Interviewer: The target is a DUF177 domain-containing protein from Desulfovibrio.

Target sequence: MQNYRISLNDLPPEGREFHLDDQAIWQNSIKEFGMDCRVTKPLSASIYVLPTEGGWLVRGTLTGEVALPCSRCAEDAPAVVNSRFEDFEEQPESDELDSPGVHTPAMPEEDTASRLVFVNNAPMLDLAAICWEELMLALPVTPLCNTTCKGLCPNCGTNLNEGLCACEHEEVDPRMAVLRGLTLHKN

Starting binder: QRRSSAFARRWADKLREFLAAPPNINPRAFRSRPRYFSEAYEELRRSRPADPEELAAVDALIEEVRAR

Folding the sequences together gives this model.
């Protein structure tokens, strides 16, 4: 498994750009989560990290394409990934330092709870974690194969975009419902 | 604790996108999708420092999504 941790103290004052197109970055996590997501055009991230006062500006883009199951009919829904993101990673030392003799916390090896990982009090940034996070945030929560997708029949599961439902339609005539003059609240 | 507000805010926005989606979501086809985002969020949350108050706000949104 490739390690994409970079040293933030080694960045030049003008910042540095990183280009990431190793598909294992995303494929490993897609497999781990059992995600029904298929990459159809390779994912590519460009991440720019700039030292600033109090921390680091992290700016980048993520491009590619995936196929997700449509939220209504379960057929392939293409999702074009073309996102821009910008985040600020705060340097923790000013808030967590006591007076003399207190260092920034040493992170336990097994419990790296932050994208900022400290090795010998030197901050590291996990670019692979950023790439995965940005894919998750770029994907639609409810992908649709078409903005007008009719979905599946709740009775028989027929794809209503394809026309026919073999099920009995609810035969409530709207005029008959009005004549009854009531609305039943149903959970 | 640092950077947590940006992380929590972006996930909250994603969950609000789901809540704004049309309600015609077939439970059989999509029951696992809110769970999937919840599991992905929990894994990412475990790996990032976060303000507990902000994470609680995201957790409340997750519960609202699951109630749909």
């Amino acid at each position: 498994m490739q390690n994409y941790r970079i040293s933030l103290n080694d960045l030049p004052p003008e910042g540095r750009e990183f280009h990431l197109d190793d598909q294992a970055i995303w494929q490993n996590s897609i497999k781990e989560f059992g995600m029904d997501c298929r990459v159809t055009k390779p994912l590519s991230a460009s991440i720019y990290v700039l030292p600033t006062e109090g921390g680091w500006l992290v700016r980048g883009t993520l491009t590619g394409e995936v196929a997700l199951p449509c939220s209504r009919c379960a057929e392939d829904a293409p999702a074009v990934v073309n996102s821009r993101f910008e985040d600020f990673e705060e340097q923790p030392e000013s808030d967590e330092l006591d007076s003399p003799g207190v260092h920034t916390p040493a992170m336990p090896e097994e419990d790296t709870a932050s994208r900022l990982v400290f090795v010998n009090n030197a901050p590291m940034l996990d670019l692979a974690a950023i790439c995965w996070e940005e894919l998750m945030l770029a994907l639609p929560v409810t992908p649709l194969c078409n903005t007008t997708c009719k979905g599946l029949c709740p009775n028989c599961g027929t794809n209503l975009n394809e026309g026919l439902c073999a099920c009995e339609h609810e035969e409530v005539d709207p005029r008959m419902a009005v004549l009854r003059g009531l609305t039943l609240h149903k959970n | 604790q640092r950077r947590s507000s940006a992380f929590a805010r972006r996930w909250a926005d994603k969950l609000r996108e789901f809540l704004a989606a049309p309600p015609n979501i077939n439970p059989r086809a999509f029951r696992s999708r809110p769970r999937y985002f919840s599991e992905a969020y929990e894994e990412l949350r475990r790996s990032r420092p976060a303000d507990p108050e902000e994470l609680a706000a995201v957790d409340a949104l997750i519960e609202e999504v699951r109630a749909r």

Designer: All structures and binding outcomes here are computed predictions, not measurements.

Interviewer: Quick sanity check on the binder mutations R10A, K14A and L44I: gain, loss, or wash?

Designer: A predicted loss. In the starting binder, R10 forms salt bridges with target D87 and E134, K14 hydrogen-bonds to the target backbone at L137 and L139, and L44 rests against target W132 and E133. Alanine can't make those polar bonds, and the variant has no reliable placement. The mutations come together, so I can't single one out.

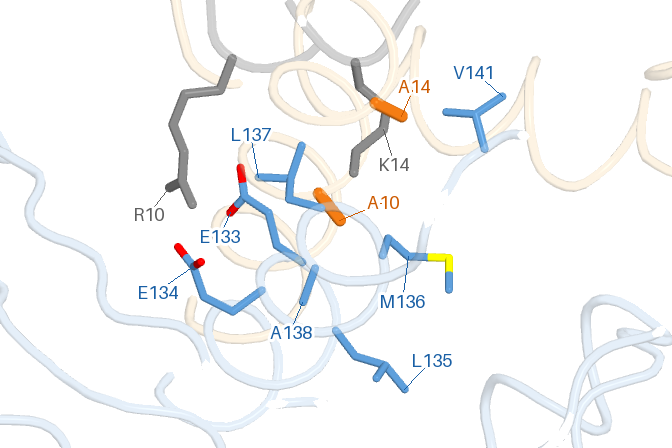
K14A and R10A on the earlier pose near target E134, L137 and V141, with old side chains gray, new ones orange and target residues blue. Only one of the repeated predictions is pictured each time, with dashes for its possible hydrogen bonds; the description keeps to bonds found in a majority of the models.

Interviewer: How does F30R with S47E and P49G look for binding?

Designer: Unremarkable, with predicted binding about unchanged. Binder F30 and P49 only graze target S71 and A113, and neither their replacements nor either residue at 47 holds a contact. The pose shifts, and binder N26 gains a hydrogen bond to the backbone of target C70. We keep the starting design.

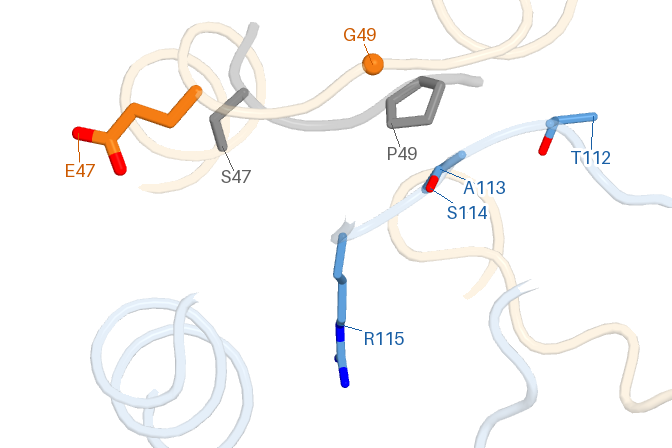
S47E and P49G near target A113, S114 and R115.

Interviewer: Is R10E plus K14Q a neutral change?

Designer: No, it's predicted to be detrimental, and the binder's position becomes uncertain. Glutamate puts a negative charge where arginine pairs with the target's acidic D87 and E134. Glutamine lacks lysine's charge and some of its reach toward the target backbone. Either could matter.

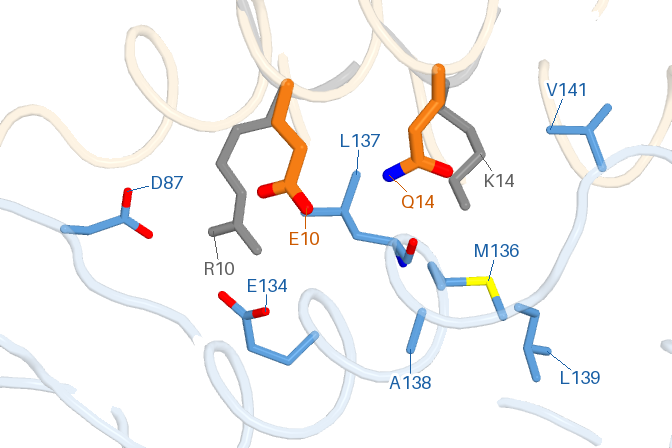
K14Q and R10E laid onto the earlier pose, near target D87, E134, L137 and L139.

Interviewer: How does the K14S, L44M variant compare with the working design in affinity?

Designer: It falls short in the prediction, again without a dependable binding mode. Serine is probably too short to reach the target backbone or lie along L137 and V141 as lysine does. Binder R10 is intact this time, which points toward K14, though methionine at 44 may contribute.

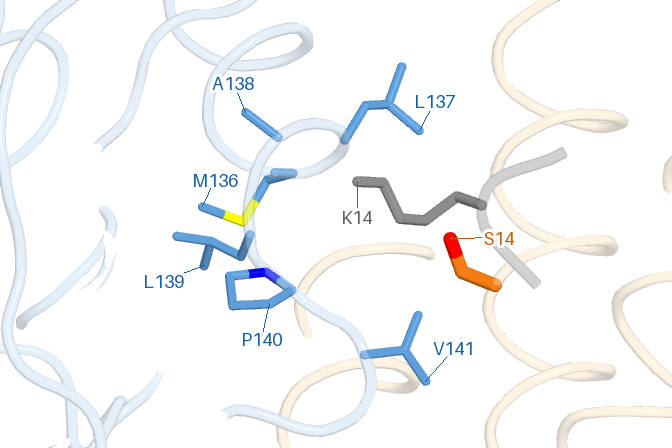
K14S near target L137, L139 and V141.

Interviewer: Which binds more tightly, the working design or a variant with I25L, E43H and S47Q?

Designer: The variant is predicted to, and it becomes the working design. Binder E43 touches only target F33, whereas histidine also reaches A113 and W132, its ring plausibly suiting those aromatic neighbours. Q47 meets target A113 and S114 and hydrogen-bonds to the R115 backbone, where serine holds nothing. L25 stays peripheral, while binder N26 now leans on target R72. The second helix's added contacts may explain the gain, but no mutation is isolated.

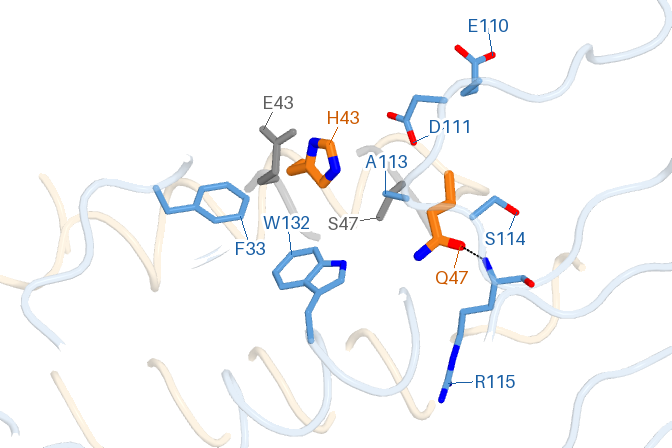
S47Q and E43H near target F33, A113, S114, R115 and W132.

Interviewer: Any binding benefit from D13E?

Designer: None. It's a predicted liability. Neither side chain keeps contact with the target. Elsewhere, binder H43 loses target A113 while binder R33 picks up target V141, which doesn't clearly explain the decline.

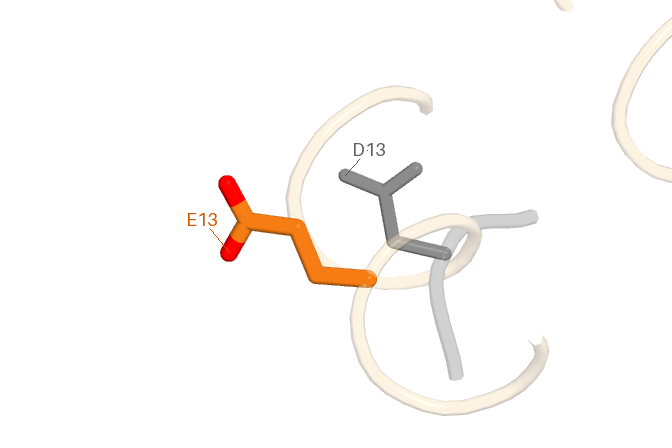
D13E, with no target residue close enough to be drawn.

Interviewer: R2D with F7W: gain, loss, or wash?

Designer: A computed gain, and both carry forward. Position 2 has no lasting contact before or after. Binder F7 sits against target E133, which tryptophan only brushes, and binder Y36 gains contact with target F33. These contacts offer little explanation.

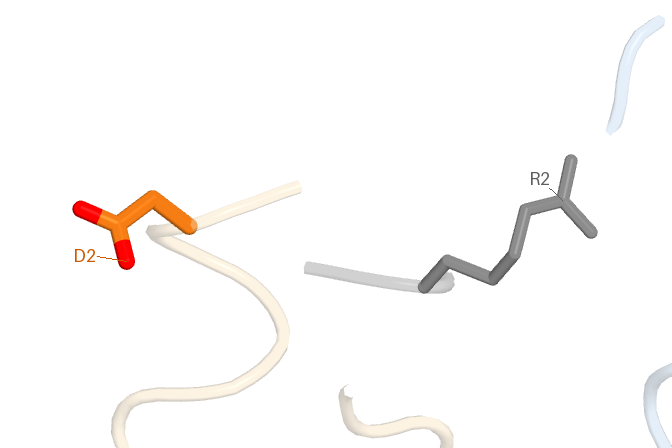
R2D, with the old binder laid onto the new pose and no target residue close enough to be drawn.

Interviewer: How do K14R, N24L and A29E look together?

Designer: Poor; modelled binding deteriorates. Arginine keeps the hydrogen bond to target L139 and the contact with V141, but loses lysine's bond to and packing against L137. Positive charge alone may not be enough here. In the binder's loop, L24 settles against target S71, while E29 only skims P69 and S71, where alanine nestles against S71. The cost could lie at several positions.

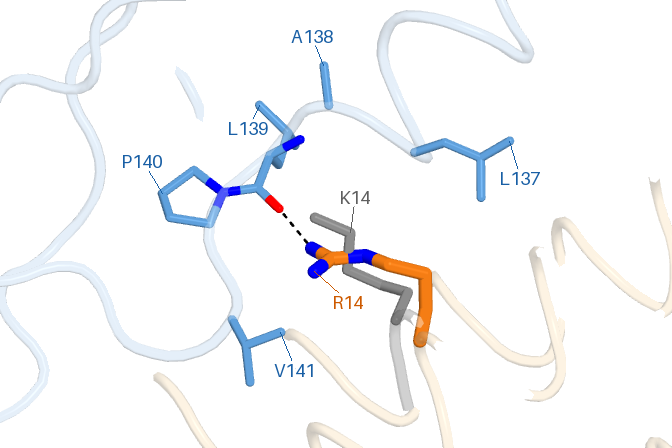
K14R near target L137, L139 and V141.

Interviewer: Is A29L neutral as far as binding goes?

Designer: No, it's predicted to be beneficial, and it joins the working design. Alanine meets only target S71, while leucine also covers P69 and A74. That largely nonpolar patch seems to favor a larger hydrophobic side chain, which would fit glutamate's weak contact there. Binder L25 also gains target S71, and target D36 now forms a salt bridge with binder R33 and a hydrogen bond with binder Y36.

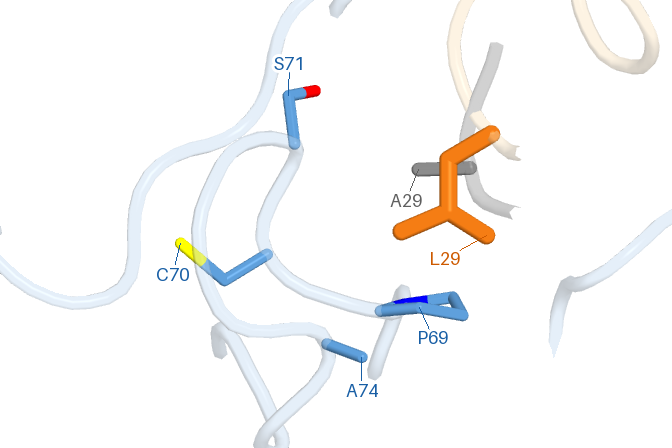
A29L near target P69, C70, S71 and A74.

Interviewer: How does a variant with S4F, A21Q and R46Q compare with the working design?

Designer: Its predicted affinity falls far short. Binder S4 hydrogen-bonds to target E90; phenylalanine has no hydroxyl for that and loses the contact. Q21 sits more firmly on target T142 than alanine does, and position 46 stays unengaged. Binder N26 and R33 also lose hydrogen bonds to target S71, and R33 its salt bridge with target D36, so the disruption extends beyond the mutated sites.

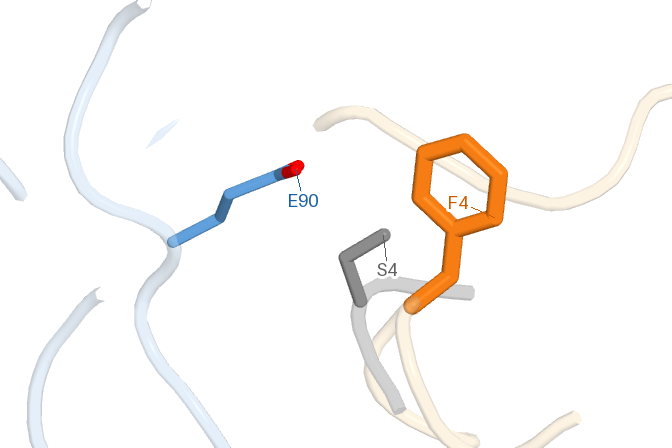
S4F near target E90.

Interviewer: Compare A8V, L44F and V65A with the working design: which binds more tightly?

Designer: The working design, by a wide predicted margin. Positions 8 and 65 make no regular contact either way. Phenylalanine meets target W132 and E133 just as leucine does, and binder A40 gains target M136. But binder S4 loses its hydrogen bond to target E90, and binder R33 and Y36 lose their bonds to target D36.

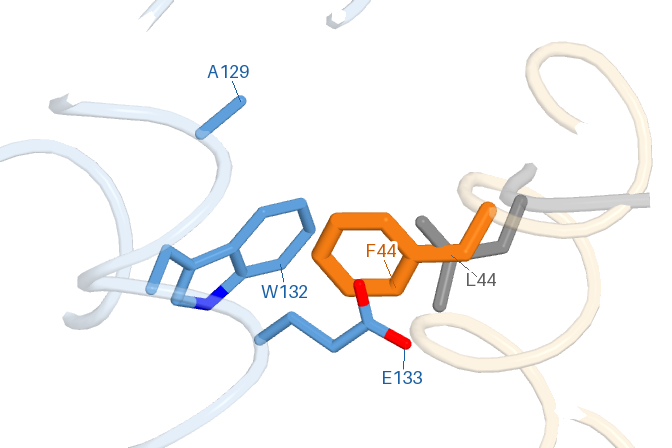
L44F near target A129, W132 and E133.

Interviewer: Any benefit from L44F alone?

Designer: None. It's a large predicted liability, so this mutation could account for the previous result. The ring keeps leucine's partners, and binder W7 and A40 gain contacts with target E133 and M136, respectively. Yet the S4 bond to target E90 and the R33 salt bridge disappear. I infer that this site is sensitive to shape, and that the ring disturbs how the rest of the binder sits.

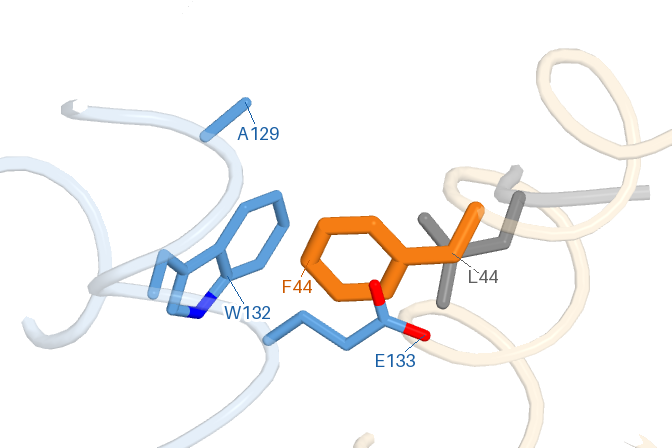
L44F alone, near target A129, W132 and E133.

Interviewer: Quick check on W7F with N24D: gain, loss, or wash?

Designer: A large predicted loss. Restored F7 lies against target E133, where tryptophan only grazes D87 and E133. Aspartate, like asparagine, hardly meets target R72, so the opposite charges form no salt bridge. Binder L25 and A40 gain contacts, but S4 and R33 again lose their bonds to target E90 and D36. The local contacts don't reveal which mutation is responsible.

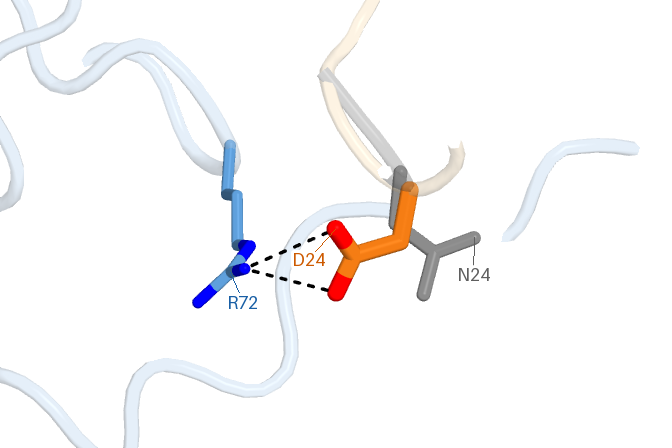
N24D near target R72.

Interviewer: How does D13E look alongside L44F?

Designer: Very poor; computed binding drops sharply. E13 stays off the target, and F44 keeps leucine's contacts with target W132 and E133. Binder S4 loses target E90, and binder L29 loses target S71. Each mutation is also unfavorable separately.

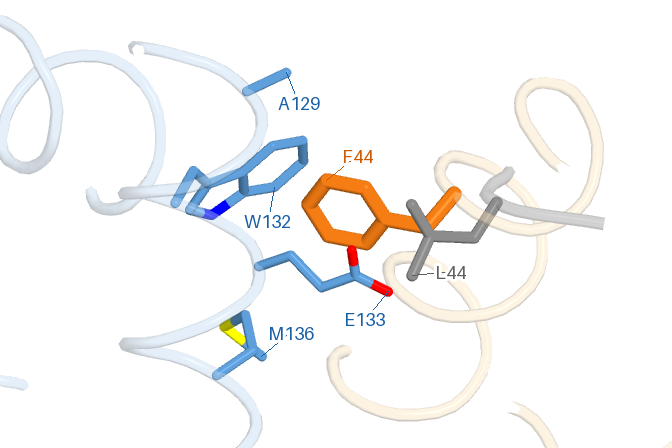
L44F near target A129, W132, E133 and M136.

Interviewer: Is D2R with L44F a neutral change?

Designer: No, it's predicted to be strongly detrimental. Arginine brushes target E90, where aspartate has no stable contact, and F44 still meets target W132 and E133. The S4 bond and R33 salt bridge are lost, as with L44F alone, so restoring arginine offers no rescue.

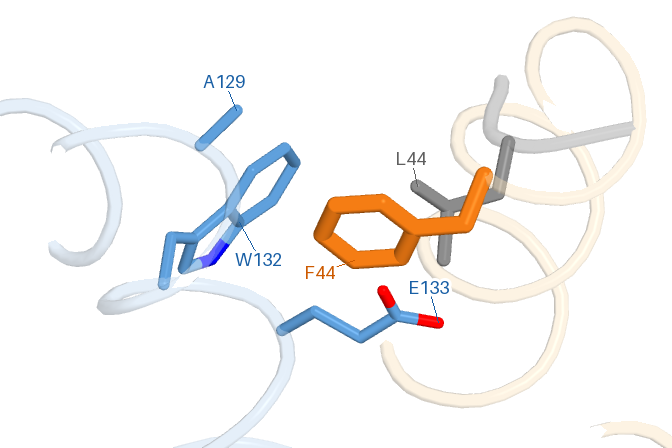
L44F in the variant with D2R, near target A129, W132 and E133.

Interviewer: Which design comes out best overall?

Designer: The one carrying R2D, F7W, I25L, A29L, E43H and S47Q. It has a confidently modelled interface and far better predicted binding than the start.

Its sequence: QDRSSAWARRWADKLREFLAAPPNLNPRLFRSRPRYFSEAYEHLRRQRPADPEELAAVDALIEEVRAR

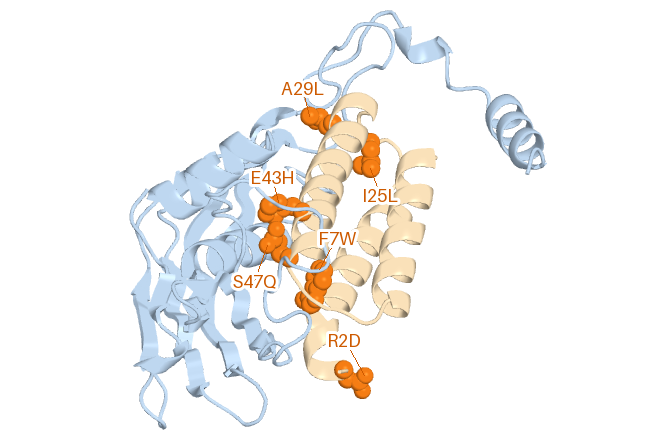
The final complex, with the target pale blue, the binder pale orange and side chains that differ from the start as orange spheres.

Interviewer: What does this target want from a binder?

Designer: On the binder's first helix, the predictions favor arginine at 10 beside target E134, and lysine at 14 for the target backbone at L137 and L139. Aromatic W11 and F18 cover target M136, L137 and V141, though neither is varied here.

On the second helix, they favor hydrophobic leucine at 29 for target P69 and A74, and leucine at 44 against target W132 and E133. H43 brings a ring to target F33 and W132, and Q47 hydrogen-bonds to target D111 and S114, though their support comes from a combined change.

Polar links from binder S4 to target E90, and from binder R33 and Y36 to target D36, look worth preserving, since the S4 bond is missing from every variant with a large predicted drop and the R33 bridge from most. The predictions disfavor phenylalanine at 44, glutamate at 13, and every tested combination that replaces K14. They also warn against judging a mutation by its neighbours alone, because it can keep its own contacts while distant ones give way.